# Redesigning a minibinder for bacterial methionine–tRNA ligase

Methionine–tRNA ligase is the enzyme that attaches methionine to its tRNA. Our target comes from a bacterial version and may represent just one domain.

Target sequence: MISMIRELIEKNYIQCQNFDKLDMRVGQIIEAEKVEKSNKLLKIQVDLGFEKKQIVSCIAKSVRPQKLIGKKVIVVANLKPAKLMGIESQGMILACGEQDDDLEIPFIKDKEIGSIVS

The starting design is a 91-residue minibinder: SDNYDFTAKLVDDDVEKGEYGLLFKDEEKGVLVNVIVKEDKENKGKYRIEEAEMFVDGKELSKEEVEKFLEENKDRLLELAKETIEKVLAQ

Predicted starting complex, target first:
Amino acid sequence: MISMIRELIEKNYIQCQNFDKLDMRVGQIIEAEKVEKSNKLLKIQVDLGFEKKQIVSCIAKSVRPQKLIGKKVIVVANLKPAKLMGIESQGMILACGEQDDDLEIPFIKDKEIGSIVS
Amino acid sequence: SDNYDFTAKLVDDDVEKGEYGLLFKDEEKGVLVNVIVKEDKENKGKYRIEEAEMFVDGKELSKEEVEKFLEENKDRLLELAKETIEKVLAQ
């Protein structure tokens, strides 16, 4: 019997210049609320300093909206806008975890809004 | 000036625990006040501020500054909170 030696992590390497295409910034959450008729989505307003963005995120089962307000998060700021349940999302907030009720948001403590993340 | 023109929004709630998250905004002054209020178990419709955070132009105020703000504004915020909670829950 073969143990799953093929459980070796399959490495999908990218070059550094591909990572450099991401525009990641520190953003401060200034509003957050549950999306109507959804138990998974939050509608979040994020201040990046140079602009404000609306982000729809699938973190509602893990995070109480009131606890997000004022927090500084990492935002992928150069995603094409998309709609989730008819609501425009203009970026992405990074989260860690595999289960939608057990996600953790990496917070930034002491960096200014709009700071580059790399 | 400390003459705020706050709007209020119910951000989240746990009605069973009598706990409500409220966000107060004065857009002109760039002020956000983020609170948790708790309903008194024995006196329905009576609320107290359990936690408060305040931001002016995105900068968080110190605990001492928030306490001073609350000394001057708490009763007004609680009245707005009650009105907001009751309006939302009545719908």
């Amino acid at each position: 019997m073969i143990s799953m030696i093929r459980e070796l992590i399959e490495k999908n390497y990218i070059q550094c210049q591909n990572f450099d295409k991401l525009d990641m910034r520190v953003g401060q959450i200034i509003e957050a609320e549950k999306v109507e008729k959804s138990n998974k989505l939050l509608k979040i307003q994020v201040d990046l300093g140079f602009e404000k963005k609306q982000i729809v995120s699938c973190i509602a089962k893990s995070v109480r909206p009131q606890k997000l307000i004022g927090k500084k998060v990492i935002v992928v700021a150069n995603l094409k806008p998309a709609k989730l349940m008819g609501i425009e999302s203009q970026g992405m907030i990074l989260a860690c975890g595999e289960q939608d009720d057990d996600l953790e948001i990496p917070f930034i403590k002491d960096k200014e809004i709009g700071s580059i993340v790399s | 000036s400390d003459n705020y023109d706050f709007t209020a929004k119910l951000v989240d709630d746990d009605v069973e625990k009598g706990e409500y998250g409220l966000l107060f905004k004065d857009e002109e002054k760039g002020v956000l006040v983020n609170v948790i209020v708790k309903e008194d178990k024995e006196n329905k419709g009576k609320y107290r501020i359990e936690e408060a955070e305040m931001f002016v132009d995105g900068k968080e105020l110190s605990k001492e500054e928030v306490e001073k703000f609350l000394e001057e504004n708490k009763d007004r915020l609680l009245e707005l909170a009650k009105e907001t909670i009751e309006k939302v829950l009545a719908q």

The target site combines a strand running from Q28 to E33 with a stretch from R64 to K71, which includes a short helix. The binder faces it with four strands.

All structures and effects on binding here are computed, not measured in a laboratory. Each step changes the parent, meaning the best design so far.

## Step 1: L32Q + F55W

With L32Q + F55W, the binder is predicted to bind more tightly. On its fourth strand, W55 rests against target G70 as phenylalanine did, and adds a hydrogen bond to that backbone. On the third, Q32 gives up leucine's contact with target I30. Tryptophan's ring NH is a plausible source of the gain, though neither change is tested alone. This becomes the parent.

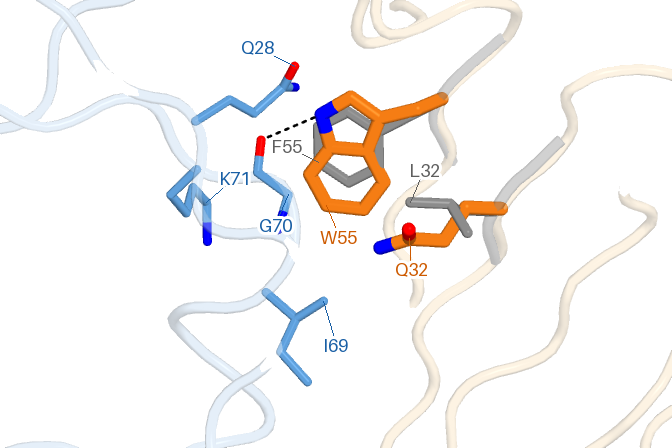
F55W + L32Q near target I69, G70 and K71, with the old binder laid onto the new pose; old side chains are gray, new ones orange and target residues blue. In every panel, a dashed line is a polar contact in that particular model; only those that persist from model to model count as bonds in the text.

## Step 2: V11G + Q32A + I36M

V11G + Q32A + I36M makes the modelled interaction far weaker, leaving no reliable binding position. The parent's V11 sits against target P65, Q66 and I69, and its I36 against R64 and Q66. Glycine removes a nonpolar side chain and tends to loosen strands, making it a suspect among the three.

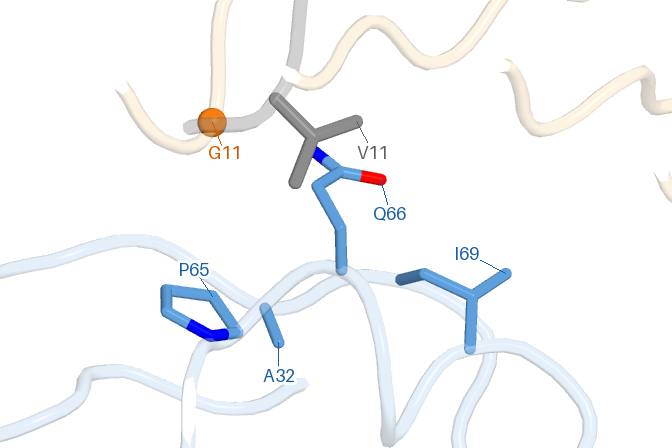
V11G beside target P65, Q66 and I69.

## Step 3: N34R + E53D

Predicted binding is greatly reduced by N34R + E53D, and the complex becomes uncertain. In the parent, N34 hydrogen-bonds to the target backbone at Q66 and I69, while E53 forms a salt bridge with target K71. Arginine may be too long for the first job, or aspartate too short for the second.

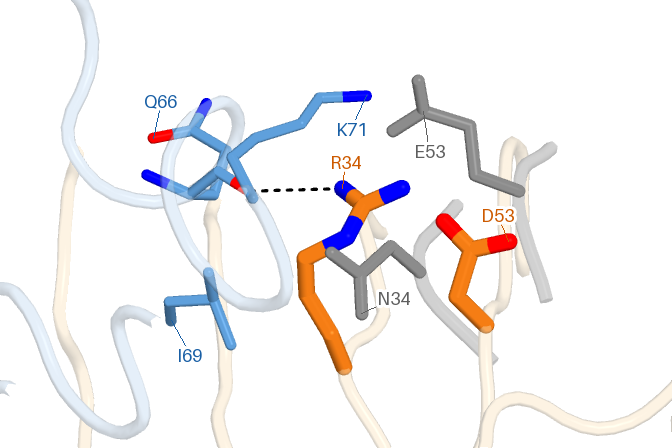
N34R + E53D with target Q66, I69 and K71.

## Step 4: E19D + N34D + E53D

The E19D + N34D + E53D variant is predicted to bind much more weakly, again without a dependable placement. It shortens the glutamates that reach target R64 and K71 and removes the hydrogen-bond donor from binder position 34. Any of these could contribute.

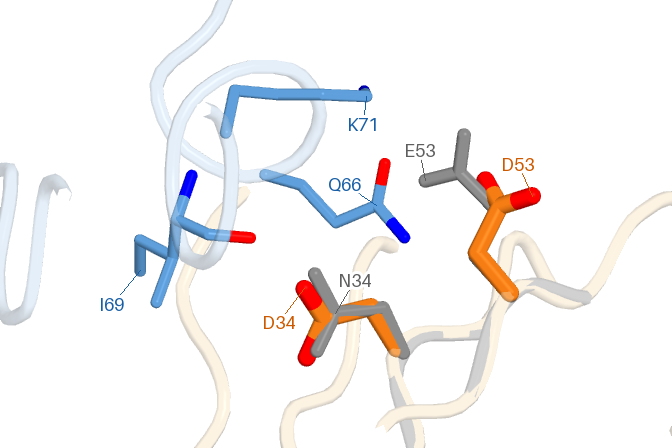
N34D + E53D near target Q66, I69 and K71, with the variant laid onto the parent's pose.

## Step 5: T7S

T7S leaves predicted binding essentially unchanged. Neither side chain keeps a lasting contact with the target from this first-strand position, so losing a methyl group seems to matter little. The parent stays.

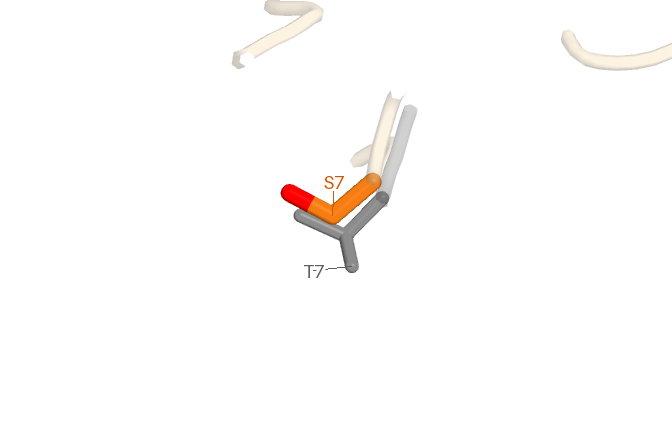
T7S, with no target residue close enough to draw.

## Step 6: I36A

After I36A, the modelled interaction gets weaker. Isoleucine leans against target R64 and Q66, whereas alanine only grazes Q66, and neighbouring binder V35 loses its backbone hydrogen bond to Q66. New salt bridges elsewhere apparently cannot make up for this. The change is dropped.

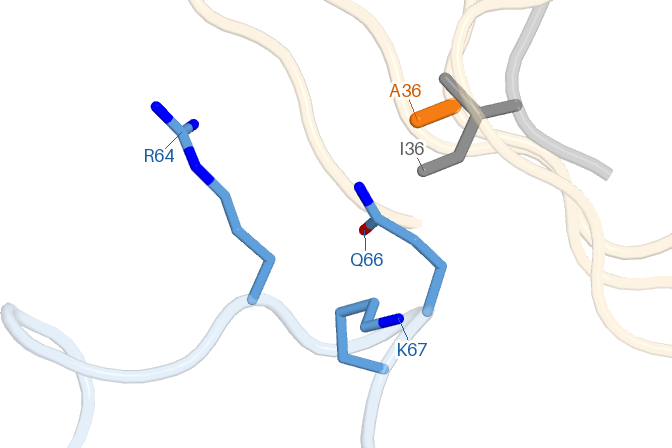
I36A beside target R64, Q66 and K67.

## Step 7: L22I

L22I improves predicted binding. This second-strand residue goes from brushing target Q66 to hydrogen-bonding with it through the binder's backbone, and binder E53 gains a salt bridge to target K67. Isoleucine favors strand geometry, so it may help by positioning the main chain. This is the new parent.

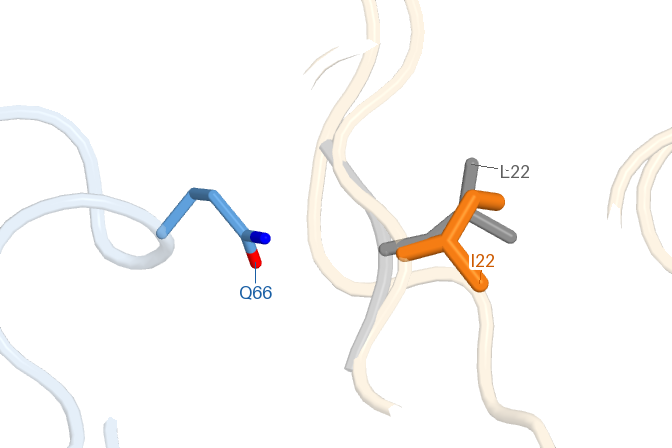
L22I next to target Q66.

## Step 8: K25R + V35H

With K25R + V35H, predicted binding is reduced. R25 gains a hydrogen bond to the backbone of target I30, but H35 loses valine's backbone bond to target Q66. The bonds from binder I22 to Q66 and binder N34 to I69 also disappear. These losses may outweigh the gain, and the pair is discarded.

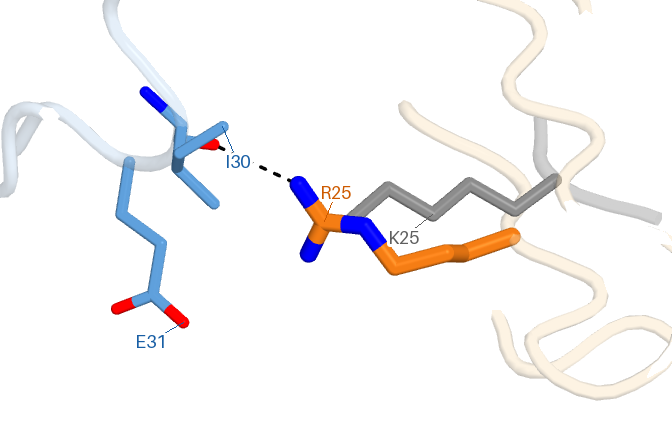
K25R near target I30 and E31.

## Step 9: V11Y + K41E + W55F

V11Y + K41E + W55F is predicted to bind far more weakly, with no trustworthy arrangement of the complex. Tyrosine may crowd valine's spot against target P65, Q66 and I69, and phenylalanine cannot donate tryptophan's hydrogen bond to G70. Binder K41, in a loop, had no regular contact. The effects cannot be separated.

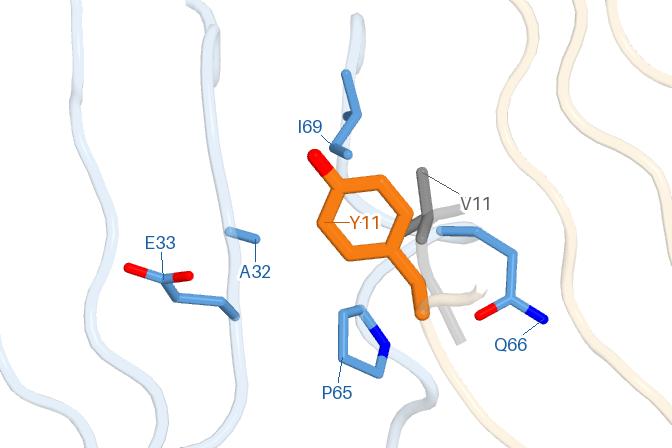
V11Y among target E33, P65, Q66 and I69.

## Step 10: D2S + T7S + Q32M

The modelled interaction gets stronger with D2S + T7S + Q32M. Methionine restores nonpolar contact with target I30. Binder K25 now bonds to the I30 backbone and pairs with target E31, and binder K9 pairs with E33, although the I22–Q66 and N34–I69 hydrogen bonds go.

Neither serine has a persistent target contact, and T7S was neutral earlier, so Q32M is the likeliest contributor, though it is not isolated. All three carry forward.

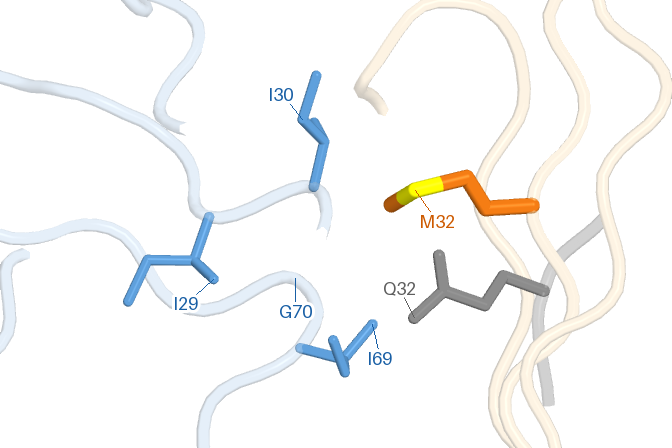
Q32M beside target I30, I69 and G70.

## Step 11: L23M

L23M reduces predicted binding. Both side chains lie against target I69 from the binder's second strand, but binder M32 shifts from target I30 to I69. Losing the I30 contact may be the cost, so leucine stays.

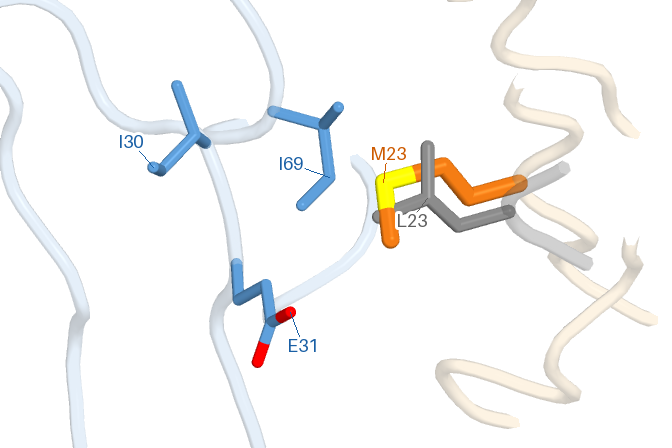
L23M near target I30, E31 and I69.

## Step 12: D12E + E53Q

The D12E + E53Q variant is predicted to bind more weakly. E12 keeps aspartate's salt bridge with target R64 but loses its hydrogen bond to the Q66 backbone. Neutral Q53 gives up the bridge to target K71, and binder E19 separates from R64. Both length and charge could matter here.

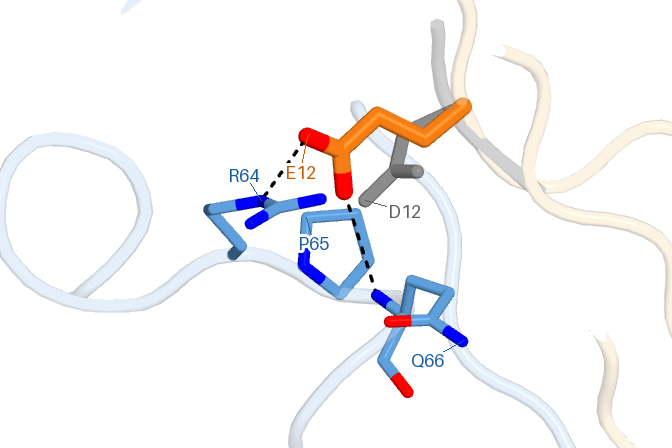
D12E with target R64, P65 and Q66.

## Step 13: E53W

With E53W, predicted binding drops sharply. The salt bridge to target K71 is replaced by a glancing contact with K67, and binder V11 comes away from target P65 and Q66. A bulky, uncharged ring seems a poor match for these lysines and may displace the wider interface.

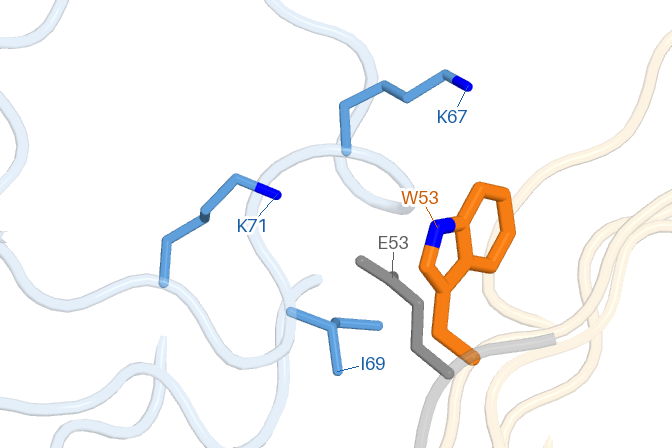
E53W near target K67, I69 and K71.

## Step 14: K9Q + E53K

K9Q + E53K leaves the modelled interaction much weaker. Q9 loses lysine's salt bridges to target E31 and E33, while K53 puts a positive charge beside target K71. Both changes undo charge pairing, which probably explains the result, though their shares are unknown.

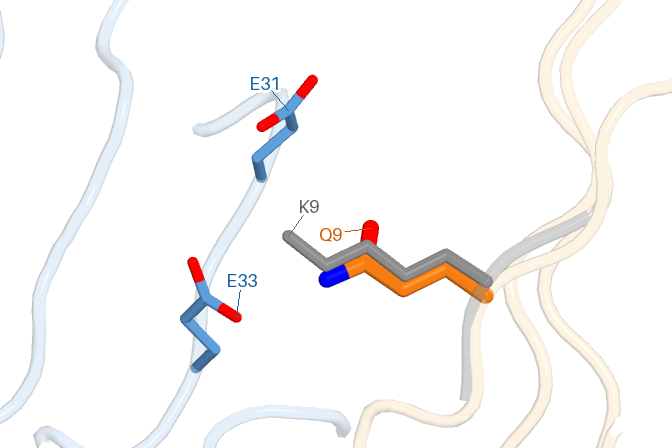
K9Q opposite target E31 and E33.

## Step 15: M32F

Predicted binding is reduced with M32F. Phenylalanine keeps the contact with target I30 and also reaches I69 and G70, so the contacts do not explain the decline. A rigid ring may simply fit less comfortably than flexible methionine.

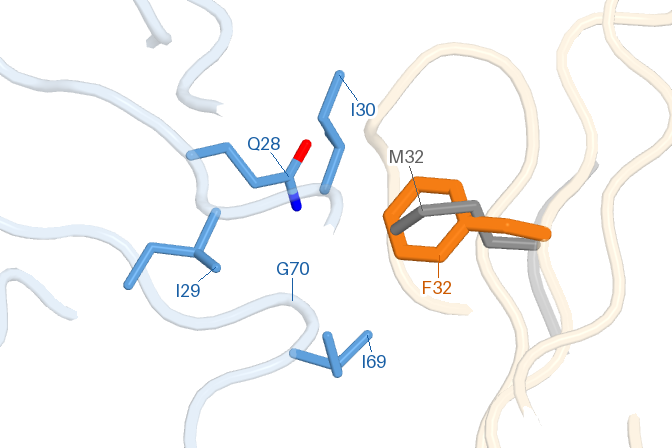
M32F among target I30, I69 and G70.

## Step 16: N34I

The N34I variant is predicted to bind far more weakly. Isoleucine still touches target Q66 but loses asparagine's hydrogen bond to that backbone and its contact with I69. Binder D12 loses its own bond to Q66 too. The asparagine amide appears to help hold this region in place.

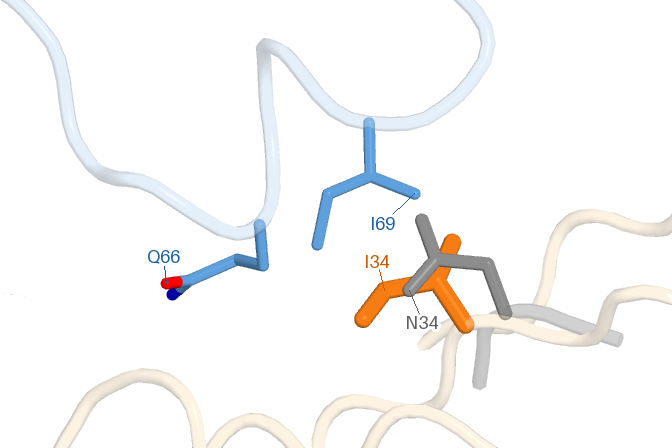
N34I beside target Q66 and I69.

## Step 17: N34D

N34D greatly weakens the modelled interaction, and no convincing complex emerges. Aspartate is nearly asparagine's shape, but it is negative and cannot donate a hydrogen bond to the backbone carbonyl of target Q66. Together with N34I, this suggests the position needs a donor as well as a suitable size.

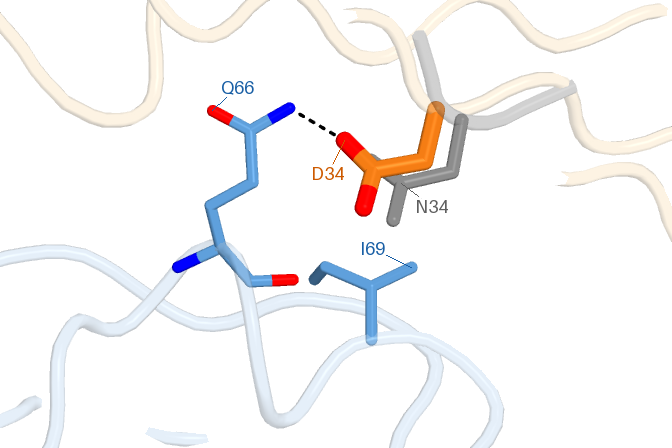
N34D beside target Q66 and I69.

## Step 18: L23E + E51D + W55S

For L23E + E51D + W55S, predicted binding is far weaker and the binder's placement is unresolved. The changes put a charge where leucine met target I69, shorten the partner of target K67, and remove the ring covering I69 and G70. No single one can be blamed.

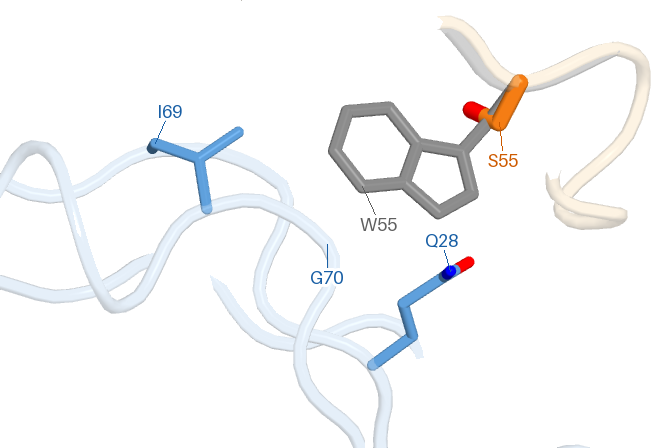
W55S near target Q28, I69 and G70, with the variant laid onto the parent's pose.

## Step 19: M32S

M32S is predicted to bind much more weakly. Serine makes no lasting target contact where methionine reached I30, and binder V11 slips from target P65 toward I69. A small polar side chain probably leaves this nonpolar spot unfilled.

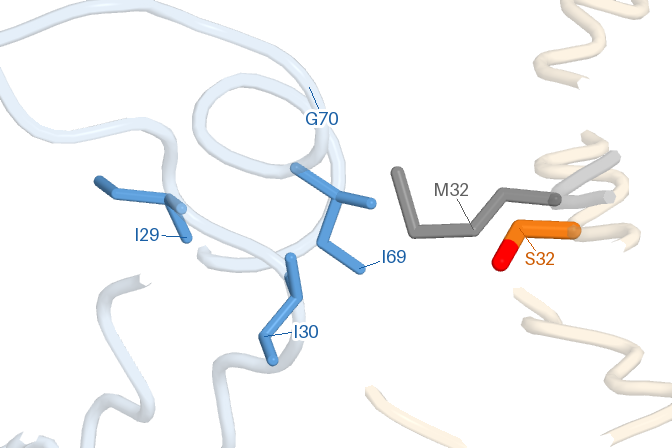
M32S near target I30, I69 and G70.

## The resulting design

The best design comes from step 10 and carries D2S + T7S + L22I + L32M + F55W relative to the start. It is predicted to bind far more tightly than the starting design, with a confidently modelled interface.

Final sequence: SSNYDFSAKLVDDDVEKGEYGILFKDEEKGVMVNVIVKEDKENKGKYRIEEAEMWVDGKELSKEEVEKFLEENKDRLLELAKETIEKVLAQ

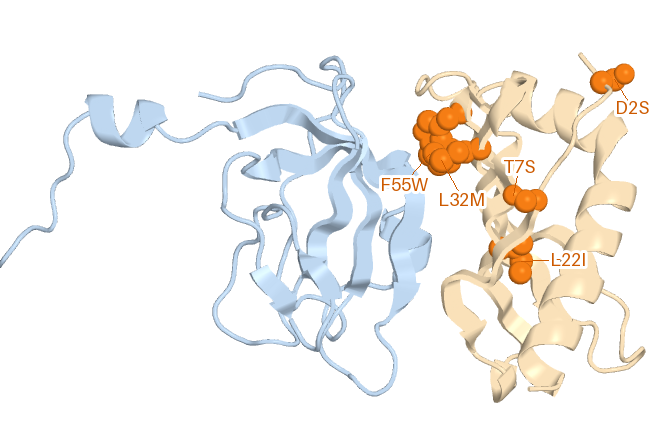
The final complex, with the target pale blue, the binder pale orange and side chains that differ from the start as orange spheres.

## What this target wants

The predictions favor a nonpolar centre with well-fitted side chains: binder M32 against target I30, L23 against I69, and I36 against Q66. V11 beside P65 and W55 over I69 and G70 complete it, although those two were only tested alongside other changes. Isoleucine is preferred to leucine at binder position 22.

The backbone of target Q66 appears to want a small, neutral hydrogen-bond donor at binder position 34, supplied by asparagine. Around the centre, the models favor complementary charges: binder D12 and E19 for target R64, E51 for K67, E53 for K71, and K9 and K25 for the acidic E31/E33 patch.

The predictions argue against replacing the binder's N34, removing E53's negative charge, or shrinking positions 32 and 36. They also discourage phenylalanine at 32 and methionine at 23, even though both keep touching the target.